The target is a TlpA family protein disulfide reductase from Sphingobacteriaceae.

Target sequence: MDAIARLATPFTLKRYLTPGNTSITDYKGKVVLLTYWFPGCGPCRGEFPHFENVVRKFKGQALSYVGINIVSSQNDYVIPFMKSSGYSFTPLEDVKGRDKGNMDNRGAAPVNFLLDREGRVIFSDFRTDGDNEDELELMISTLLAGKK

Starting minibinder sequence: MSEELKEYYEEVKEVYKESTKIISKLEAQGNDDLAEGVFLILLAFIVKLMTMMKKEGVLDMEKYNYFAERLKALSHETLDEFVEDLFKEVDNA

Folding the sequences together gives this model.
Amino acid sequence: MDAIARLATPFTLKRYLTPGNTSITDYKGKVVLLTYWFPGCGPCRGEFPHFENVVRKFKGQALSYVGINIVSSQNDYVIPFMKSSGYSFTPLEDVKGRDKGNMDNRGAAPVNFLLDREGRVIFSDFRTDGDNEDELELMISTLLAGKK
Amino acid sequence: MSEELKEYYEEVKEVYKESTKIISKLEAQGNDDLAEGVFLILLAFIVKLMTMMKKEGVLDMEKYNYFAERLKALSHETLDEFVEDLFKEVDNA
């Protein structure tokens, strides 16, 4: 019953770093590491170095790393944060109306998801720190290997 | 091992049993995309089980790495052997 390989809630969100929008369908064929965050989120900033350590191992592979800012009042801090940190995720602006069924962050951060190449939510409710970077690596590797 | 791990292990056993039935049915119907989705969800349960096993010492680092490498190369054909080996580690703990 609880086969929850369901499609992620569709989004089309504005990019901070370059003009235009990004749609979830732009990631078809790629594994997506998706984090809901905001510049003032201390726990988010605790995870980002570990995400970087892991994501770097997949450079050149079909992995996209995306961060959605959930606090609109902090929009002006996103670009400065990305410039000062050098972190590699693509920041996107939050869009109201996200489906609470499968990508519901409930106004909280951090909330992390891994989407497979078809945009299905495969991993959710995970955190990453220095003790479990290998677990995140395994999750990503598993999705990149695809169907066996 | 903790009660949390024991309870989750029982859940993973049920998920494995049901997932293999569903995958077989979907593949027989030519619905390979949905079968792939079910297979990936099963792998997600297995990854979480392995994570808990490592944290609680049921798998040391060497054994965790052994199973992790096998998981990365897993296919429908090798799934049952993998699961049997992994479950023995819990059963023998």

All structures and effects on binding described here are predictions from a model, not laboratory measurements.

The first mutant carries Asp32→Leu and Lys72→Tyr. In the starting binder, Asp32 has no steady target contact, while Lys72 on helix 3 rests against target Ser141. This variant is predicted to bind far worse, so the start remains the running best. Leu32 finds no partner and Tyr72 still meets Ser141, leaving the loss unexplained.

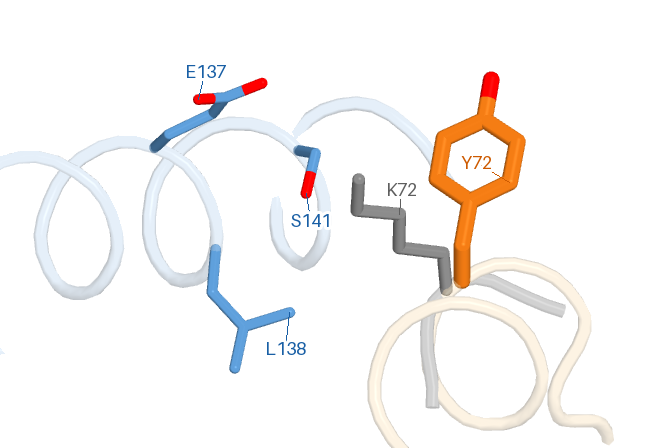
Lys72→Tyr beside target Glu137, Leu138 and Ser141, with the old side chain gray, the new one orange and target residues blue. These views use one predicted model apiece and draw its polar contacts as dashes; some don't hold up in repeat predictions, and the text doesn't count them.

Met61→Glu and Leu74→Ala replace residues with no steady hold on the target. Their computed effect on binding is essentially null, and neither is kept. Ala74 makes no contact, and Glu61 sits near the like charge of target Asp134, apparently at little cost.

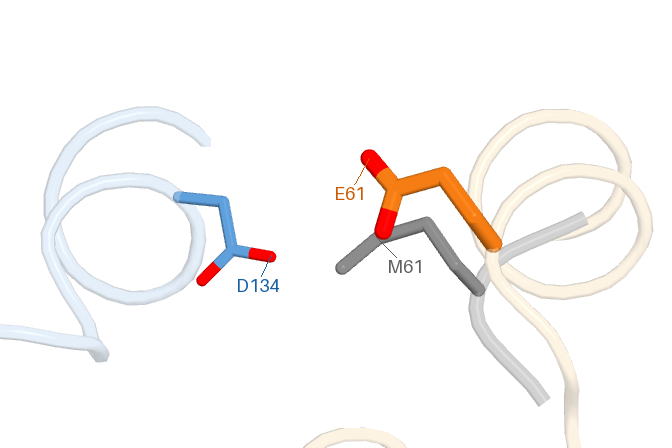
Met61→Glu beside target Asp134.

The next mutant combines Met61→Asn, Leu71→Gly, Leu74→Asp and His76→Tyr. Of the old residues, only Leu71 steadily touches the target, at Leu138. From what the model says, the set likely diminishes binding greatly, and it is dropped. The binder can no longer be placed reliably. Glycine removes a hydrophobic contact and may loosen helix 3, making it a plausible culprit.

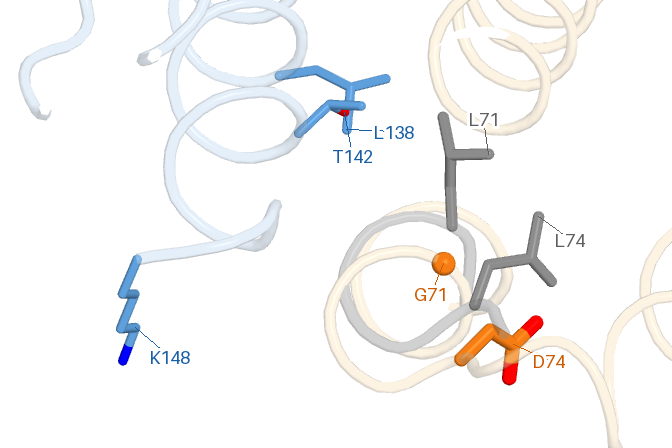
Leu71→Gly and Leu74→Asp with target Leu138, Thr142 and Lys148.

The binder now receives Ile41→Ala, Lys54→Val, Tyr64→Leu and Leu74→Tyr. Ile41 lies against target Ala5 and Ile122, Lys54 forms a salt bridge with target Asp134, Tyr64 meets target Leu138, and Leu74 has no partner. The predicted outcome is a steep decline, and the start stands. No trustworthy complex emerges, perhaps because hydrophobic bulk and a charge pair disappear together.

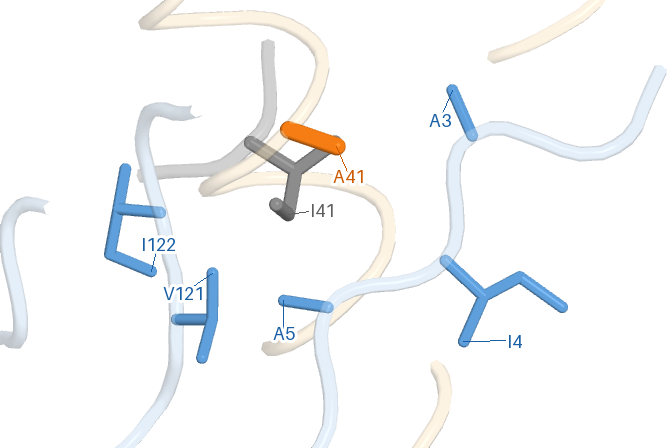
Ile41→Ala with target Ala3, Ile4, Ala5 and Ile122.

Leu40→Thr, Val47→Ser, Met61→Gln and Leu71→Gly follow. Leu40 touches target Asp116 and Ile122, Val47 touches target Phe123 and shares target Leu138 with Leu71, and Met61 is unengaged. The variant binds far worse in the model and is discarded. Its placement is uncertain, possibly because small or polar residues cover this nonpolar patch poorly.

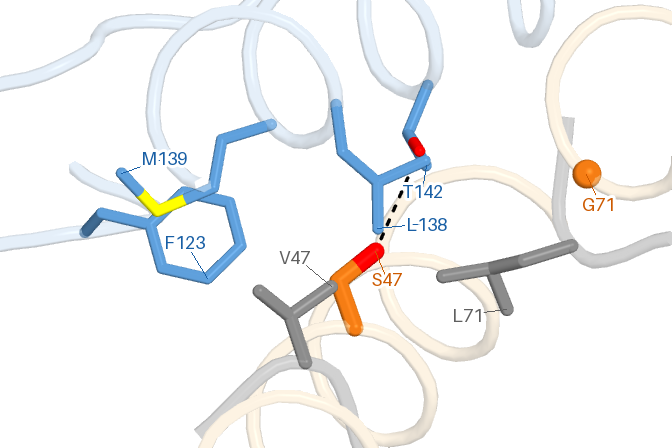
Val47→Ser and Leu71→Gly with target Phe123, Leu138, Met139 and Thr142.

Leu71→Gln alters a contact with target Leu138, and the accompanying Ser75→Tyr alters a loop residue with no steady partner. The predicted effect is strongly unfavorable, and both are set aside. The model settles on no dependable arrangement. Burying a polar amide against leucine may be costly, though the bulky tyrosine could also interfere.

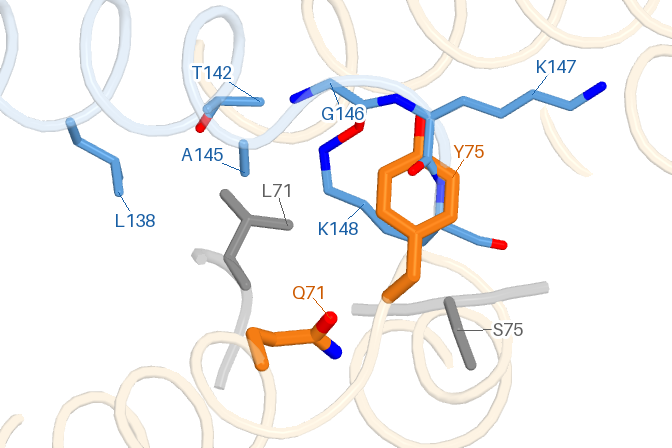
Leu71→Gln and Ser75→Tyr laid onto the earlier design's pose, with target Leu138, Thr142 and Ala145 through Lys148.

Val15→Ala on helix 1 comes with Lys48→Arg on helix 2, and neither old residue steadily contacts the target. According to the model, the pair likely enhances binding, and this mutant becomes the running best. Ala15 now meets target Met1, while Arg48 has no steady partner in this structure. The smaller alanine may make room for the target's N-terminus, but the two edits cannot be separated.

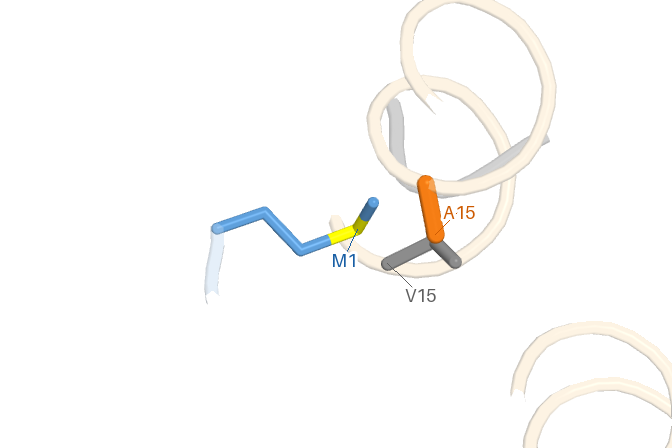
Val15→Ala beside target Met1.

Gly37→Arg and Ala68→Ile are made on this new background. Gly37 grazes target Ala3, Ala5 and Arg120, and Ala68 sits against target Leu138. The result is a sharp decline in predicted binding, and neither is kept. With no reliable complex to inspect, crowding is a reasonable guess, since both sites gain bulk. Target Arg120 might also repel the new arginine.

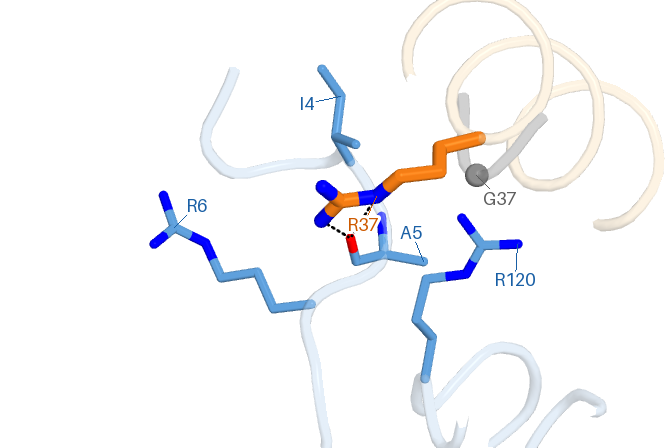
Gly37→Arg with target Ile4, Ala5, Arg6 and Arg120.

Helix 2 next takes Glu36→Phe, Val47→Leu, Met50→Val and Thr51→Arg. Glu36 hydrogen-bonds to the backbone of target Lys147, Val47 covers target Phe123 and Leu138, Met50 brushes that leucine, and Thr51 meets target Glu135. The variant is expected to bind far worse and is dropped. It finds no convincing docking position, perhaps because the reshaped helix face no longer fits.

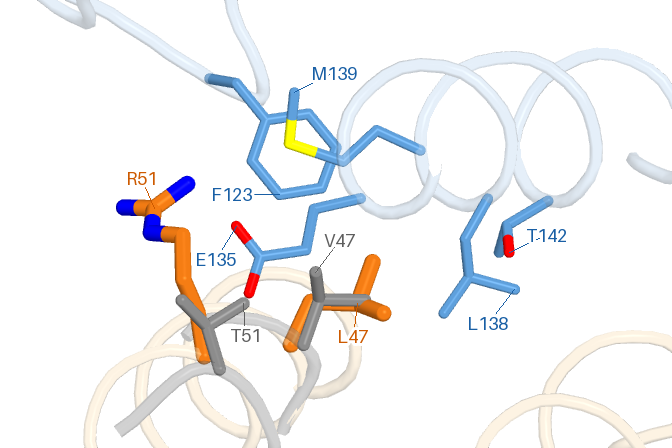
Val47→Leu and Thr51→Arg with target Phe123, Glu135, Leu138 and Met139.

Another mutant carries Asp33→His, Glu36→Tyr, Val38→Ala and Thr51→Glu. Asp33 holds target Arg120 by a salt bridge and a backbone hydrogen bond, close to the like charge of target Glu118. Glu36 bonds to target Lys147, Val38 touches target Ala3 and Ile4, and Thr51 touches target Glu135. The computed effect is about null, so the running best stays. His33 hydrogen-bonds to target Arg120, Tyr36 lies against target Arg120 and Lys148, and Ala38 makes only faint contact, while binder Gly37 gains a backbone hydrogen bond with target Ala5. The gains may be offset, as Glu51 presses against acidic target Asp134 and Glu135, and binder Ala44 and Val47 lose target Phe123.

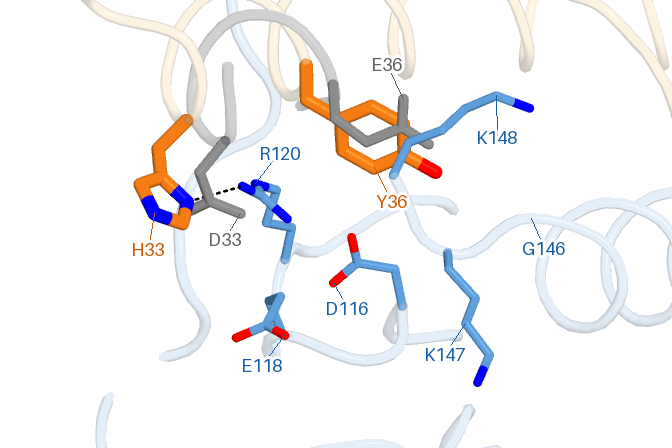
Glu36→Tyr and Asp33→His with target Glu118, Arg120, Lys147 and Lys148.

Leu40→Met, Leu43→Phe, Met50→Val and Tyr64→Phe come next. Leu40 contacts target Asp116 and Ile122, Leu43 contacts target Thr142, and Met50 and Tyr64 skim the surface around target Leu138. The model suggests that the set greatly diminishes binding, and it is discarded. Met40 keeps only Ile122, Phe43 keeps Thr142, Val50 stays marginal, and Phe64 settles onto target Asp134 and Leu138. Binder Asp33 loses its backbone bond to target Arg120. These modest shifts do not readily explain so large a loss.

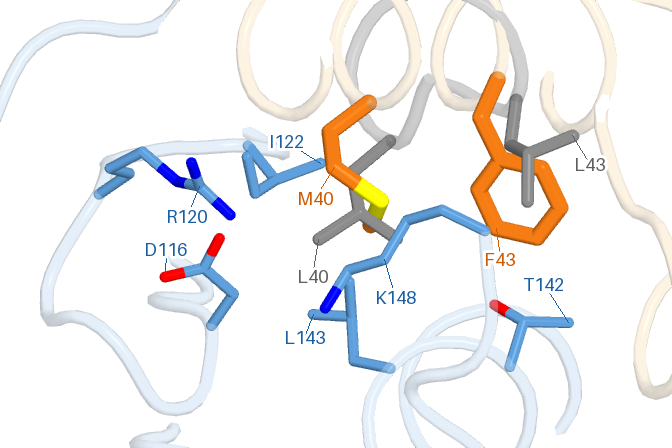
Leu40→Met and Leu43→Phe with target Asp116, Arg120, Ile122 and Thr142.

The binder is then given Ile22→Leu, Val38→Ala, Phe45→Tyr and Glu84→Lys. Ile22 grazes target Ala3, Val38 rests on target Ala3 and Ile4, Phe45 meets target Met1, and Glu84 has no steady contact. The predicted outcome is an improvement, and all four join the running best. Leu22 and binder Ile41 now engage target Ile4, Tyr45 keeps Met1, and Lys84 remains unengaged. Ala38 touches only lightly, and binder Gly37 again bonds to the backbone of target Ala5, although some contacts with target Asp116, Arg120 and Thr142 lapse. That bond appears both times Val38→Ala is introduced, suggesting that a smaller side chain lets the backbones approach, but the edit is never tested alone.

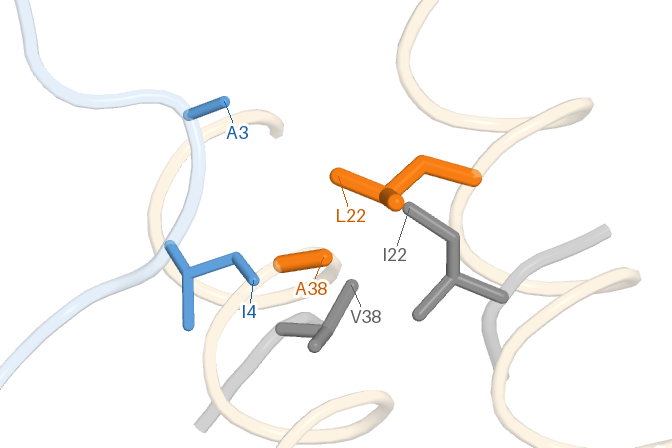
Val38→Ala and Ile22→Leu with target Ala3 and Ile4.

Leu22→Tyr, Glu36→Gln, Val47→Ser and Leu71→Ile are tried together. Leu22 touches target Ile4, Glu36 brushes target Arg120, Val47 covers target Phe123, Leu138 and Met139, and Leu71 meets target Leu138 and Thr142. The variant is predicted to bind worse and is not kept. Tyr22 adds target Ala3 and Gln36 changes little, but Ser47 loses Phe123, Ile71 scarcely reaches its partners, and the backbone bond of binder Gly37 disappears. Thinner hydrophobic packing is a likely cause.

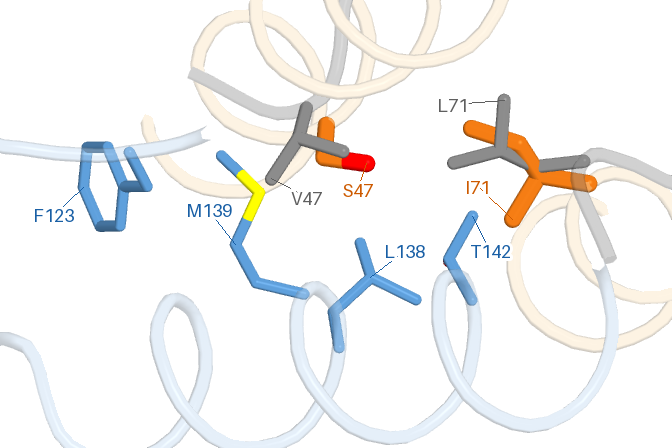
Val47→Ser and Leu71→Ile with target Phe123, Leu138, Met139 and Thr142.

The next edits are Ile41→Val, Ala44→Gly, Arg48→Leu and Lys55→Asn. Ile41 spans target Met1 through Ala5, Ala44 meets target Met1 and Phe123, Arg48 by now forms a salt bridge with target Glu135, and Lys55 grazes target Asp131 and Asn132. The modelled effect is strongly unfavorable, and the running best holds. Val41 loses target Met1 and Asp2, Gly44 and Leu48 keep only glancing contacts, and Asn55 has no steady partner. A looser grip on the target's N-terminus and the missing salt bridge may both contribute.

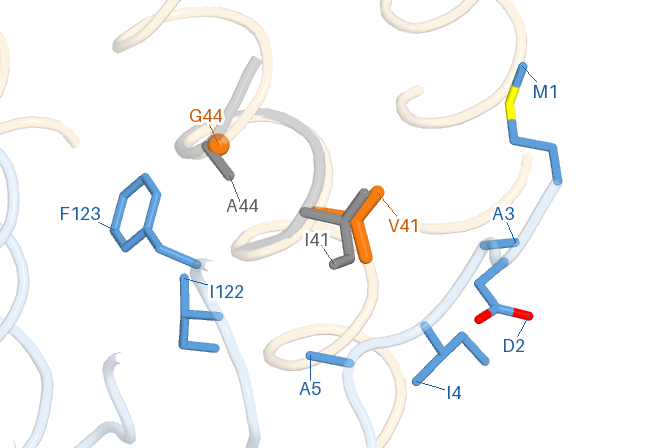
Ile41→Val and Ala44→Gly with target Met1 through Ala5, Ile122 and Phe123.

Glu36→Met, Ile41→Lys, Val47→Ile and Lys54→Arg alter residues that respectively brush target Arg120, line the target's N-terminus, cover its Phe123 patch and pair with its Asp134. From what the model says, they likely have little net effect on binding, and none is kept. Met36 stays marginal, Lys41 hydrogen-bonds to the backbone of target Ile122, and Ile47 adds target Thr142. Arg54 keeps the salt bridge and bonds to the backbone of target Asp131, while binder helix 1 gains contact with target Met1. These gains may balance the loss of the binder's Ile41 packing and Gly37 bond.

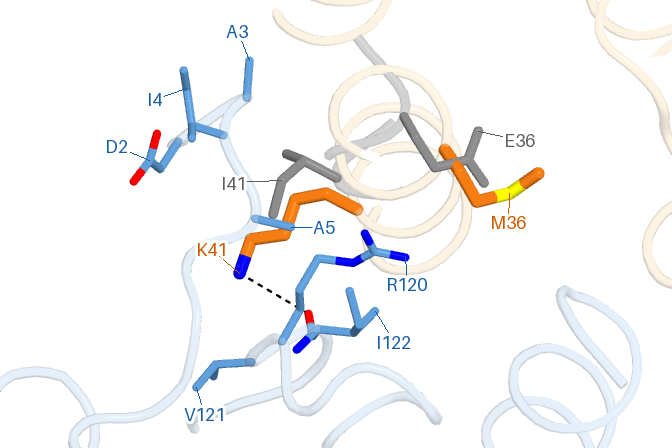
Ile41→Lys and Glu36→Met with target Asp2 through Ala5, Arg120 and Ile122.

The binder receives Leu34→Lys and Lys55→Gly. Leu34 lightly touches target Ile4 and Arg6, as Lys55 does target Asp131 and Asn132. The predicted outcome is no appreciable change, and the pair is left out. Lys34 leans on Ile4, Gly55 has no steady contact, and binder Arg48 gains a salt bridge with target Asp125. Both edited sites seem peripheral enough to tolerate substitution.

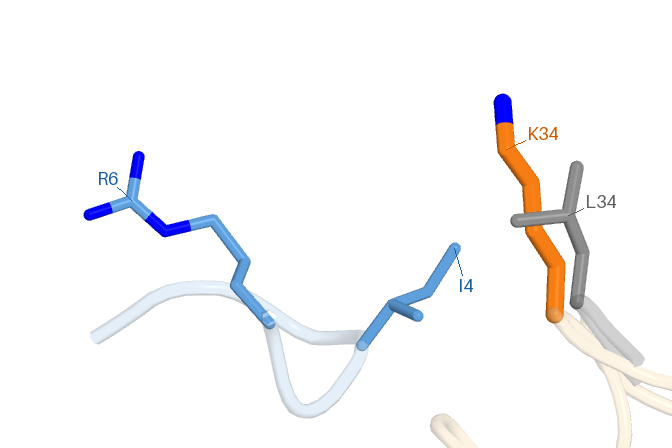
Leu34→Lys with target Ile4 and Arg6.

The best design overall carries Val15→Ala, Ile22→Leu, Val38→Ala, Phe45→Tyr, Lys48→Arg and Glu84→Lys. It is predicted to bind far better than the start, with a confidently modelled interface.

Final sequence: MSEELKEYYEEVKEAYKESTKLISKLEAQGNDDLAEGAFLILLAYIVRLMTMMKKEGVLDMEKYNYFAERLKALSHETLDEFVKDLFKEVDNA

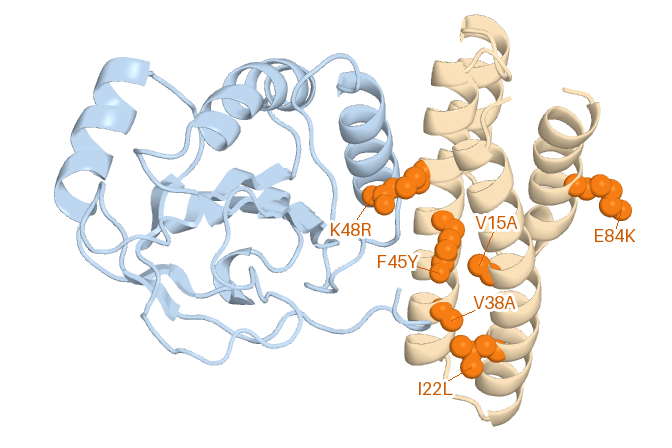
The final complex, with the target pale blue, the binder pale orange and side chains that differ from the start as orange spheres.

The predictions favor a binder that fits closely against the target's N-terminus, although every edit comes in a group and individual preferences remain inferences. Small residues at binder positions 37 and 38 suit a backbone hydrogen bond to target Ala5, while binder Leu22, Ile41, Ala44 and Tyr45 cradle target Met1 through Ala5. Alongside, the model favors leucine at binder position 40 against target Ile122, valine or isoleucine at 47 against target Phe123, Leu138 and Met139, and leucine at 71 against target Leu138 and Thr142. Binder Met50, Thr51, Tyr64 and Lys72 extend this packing, and positive side chains at 48 and 54 complement target Glu135 and Asp134.

The predictions disfavor mutants that add bulk at binder positions 37 and 68, shrink 41 or 44, put serine or leucine at 47, remove the charge at 48 or 54, or replace Leu40 or Leu71. Binder positions 34, 55, 61 and 74 appear to allow more freedom.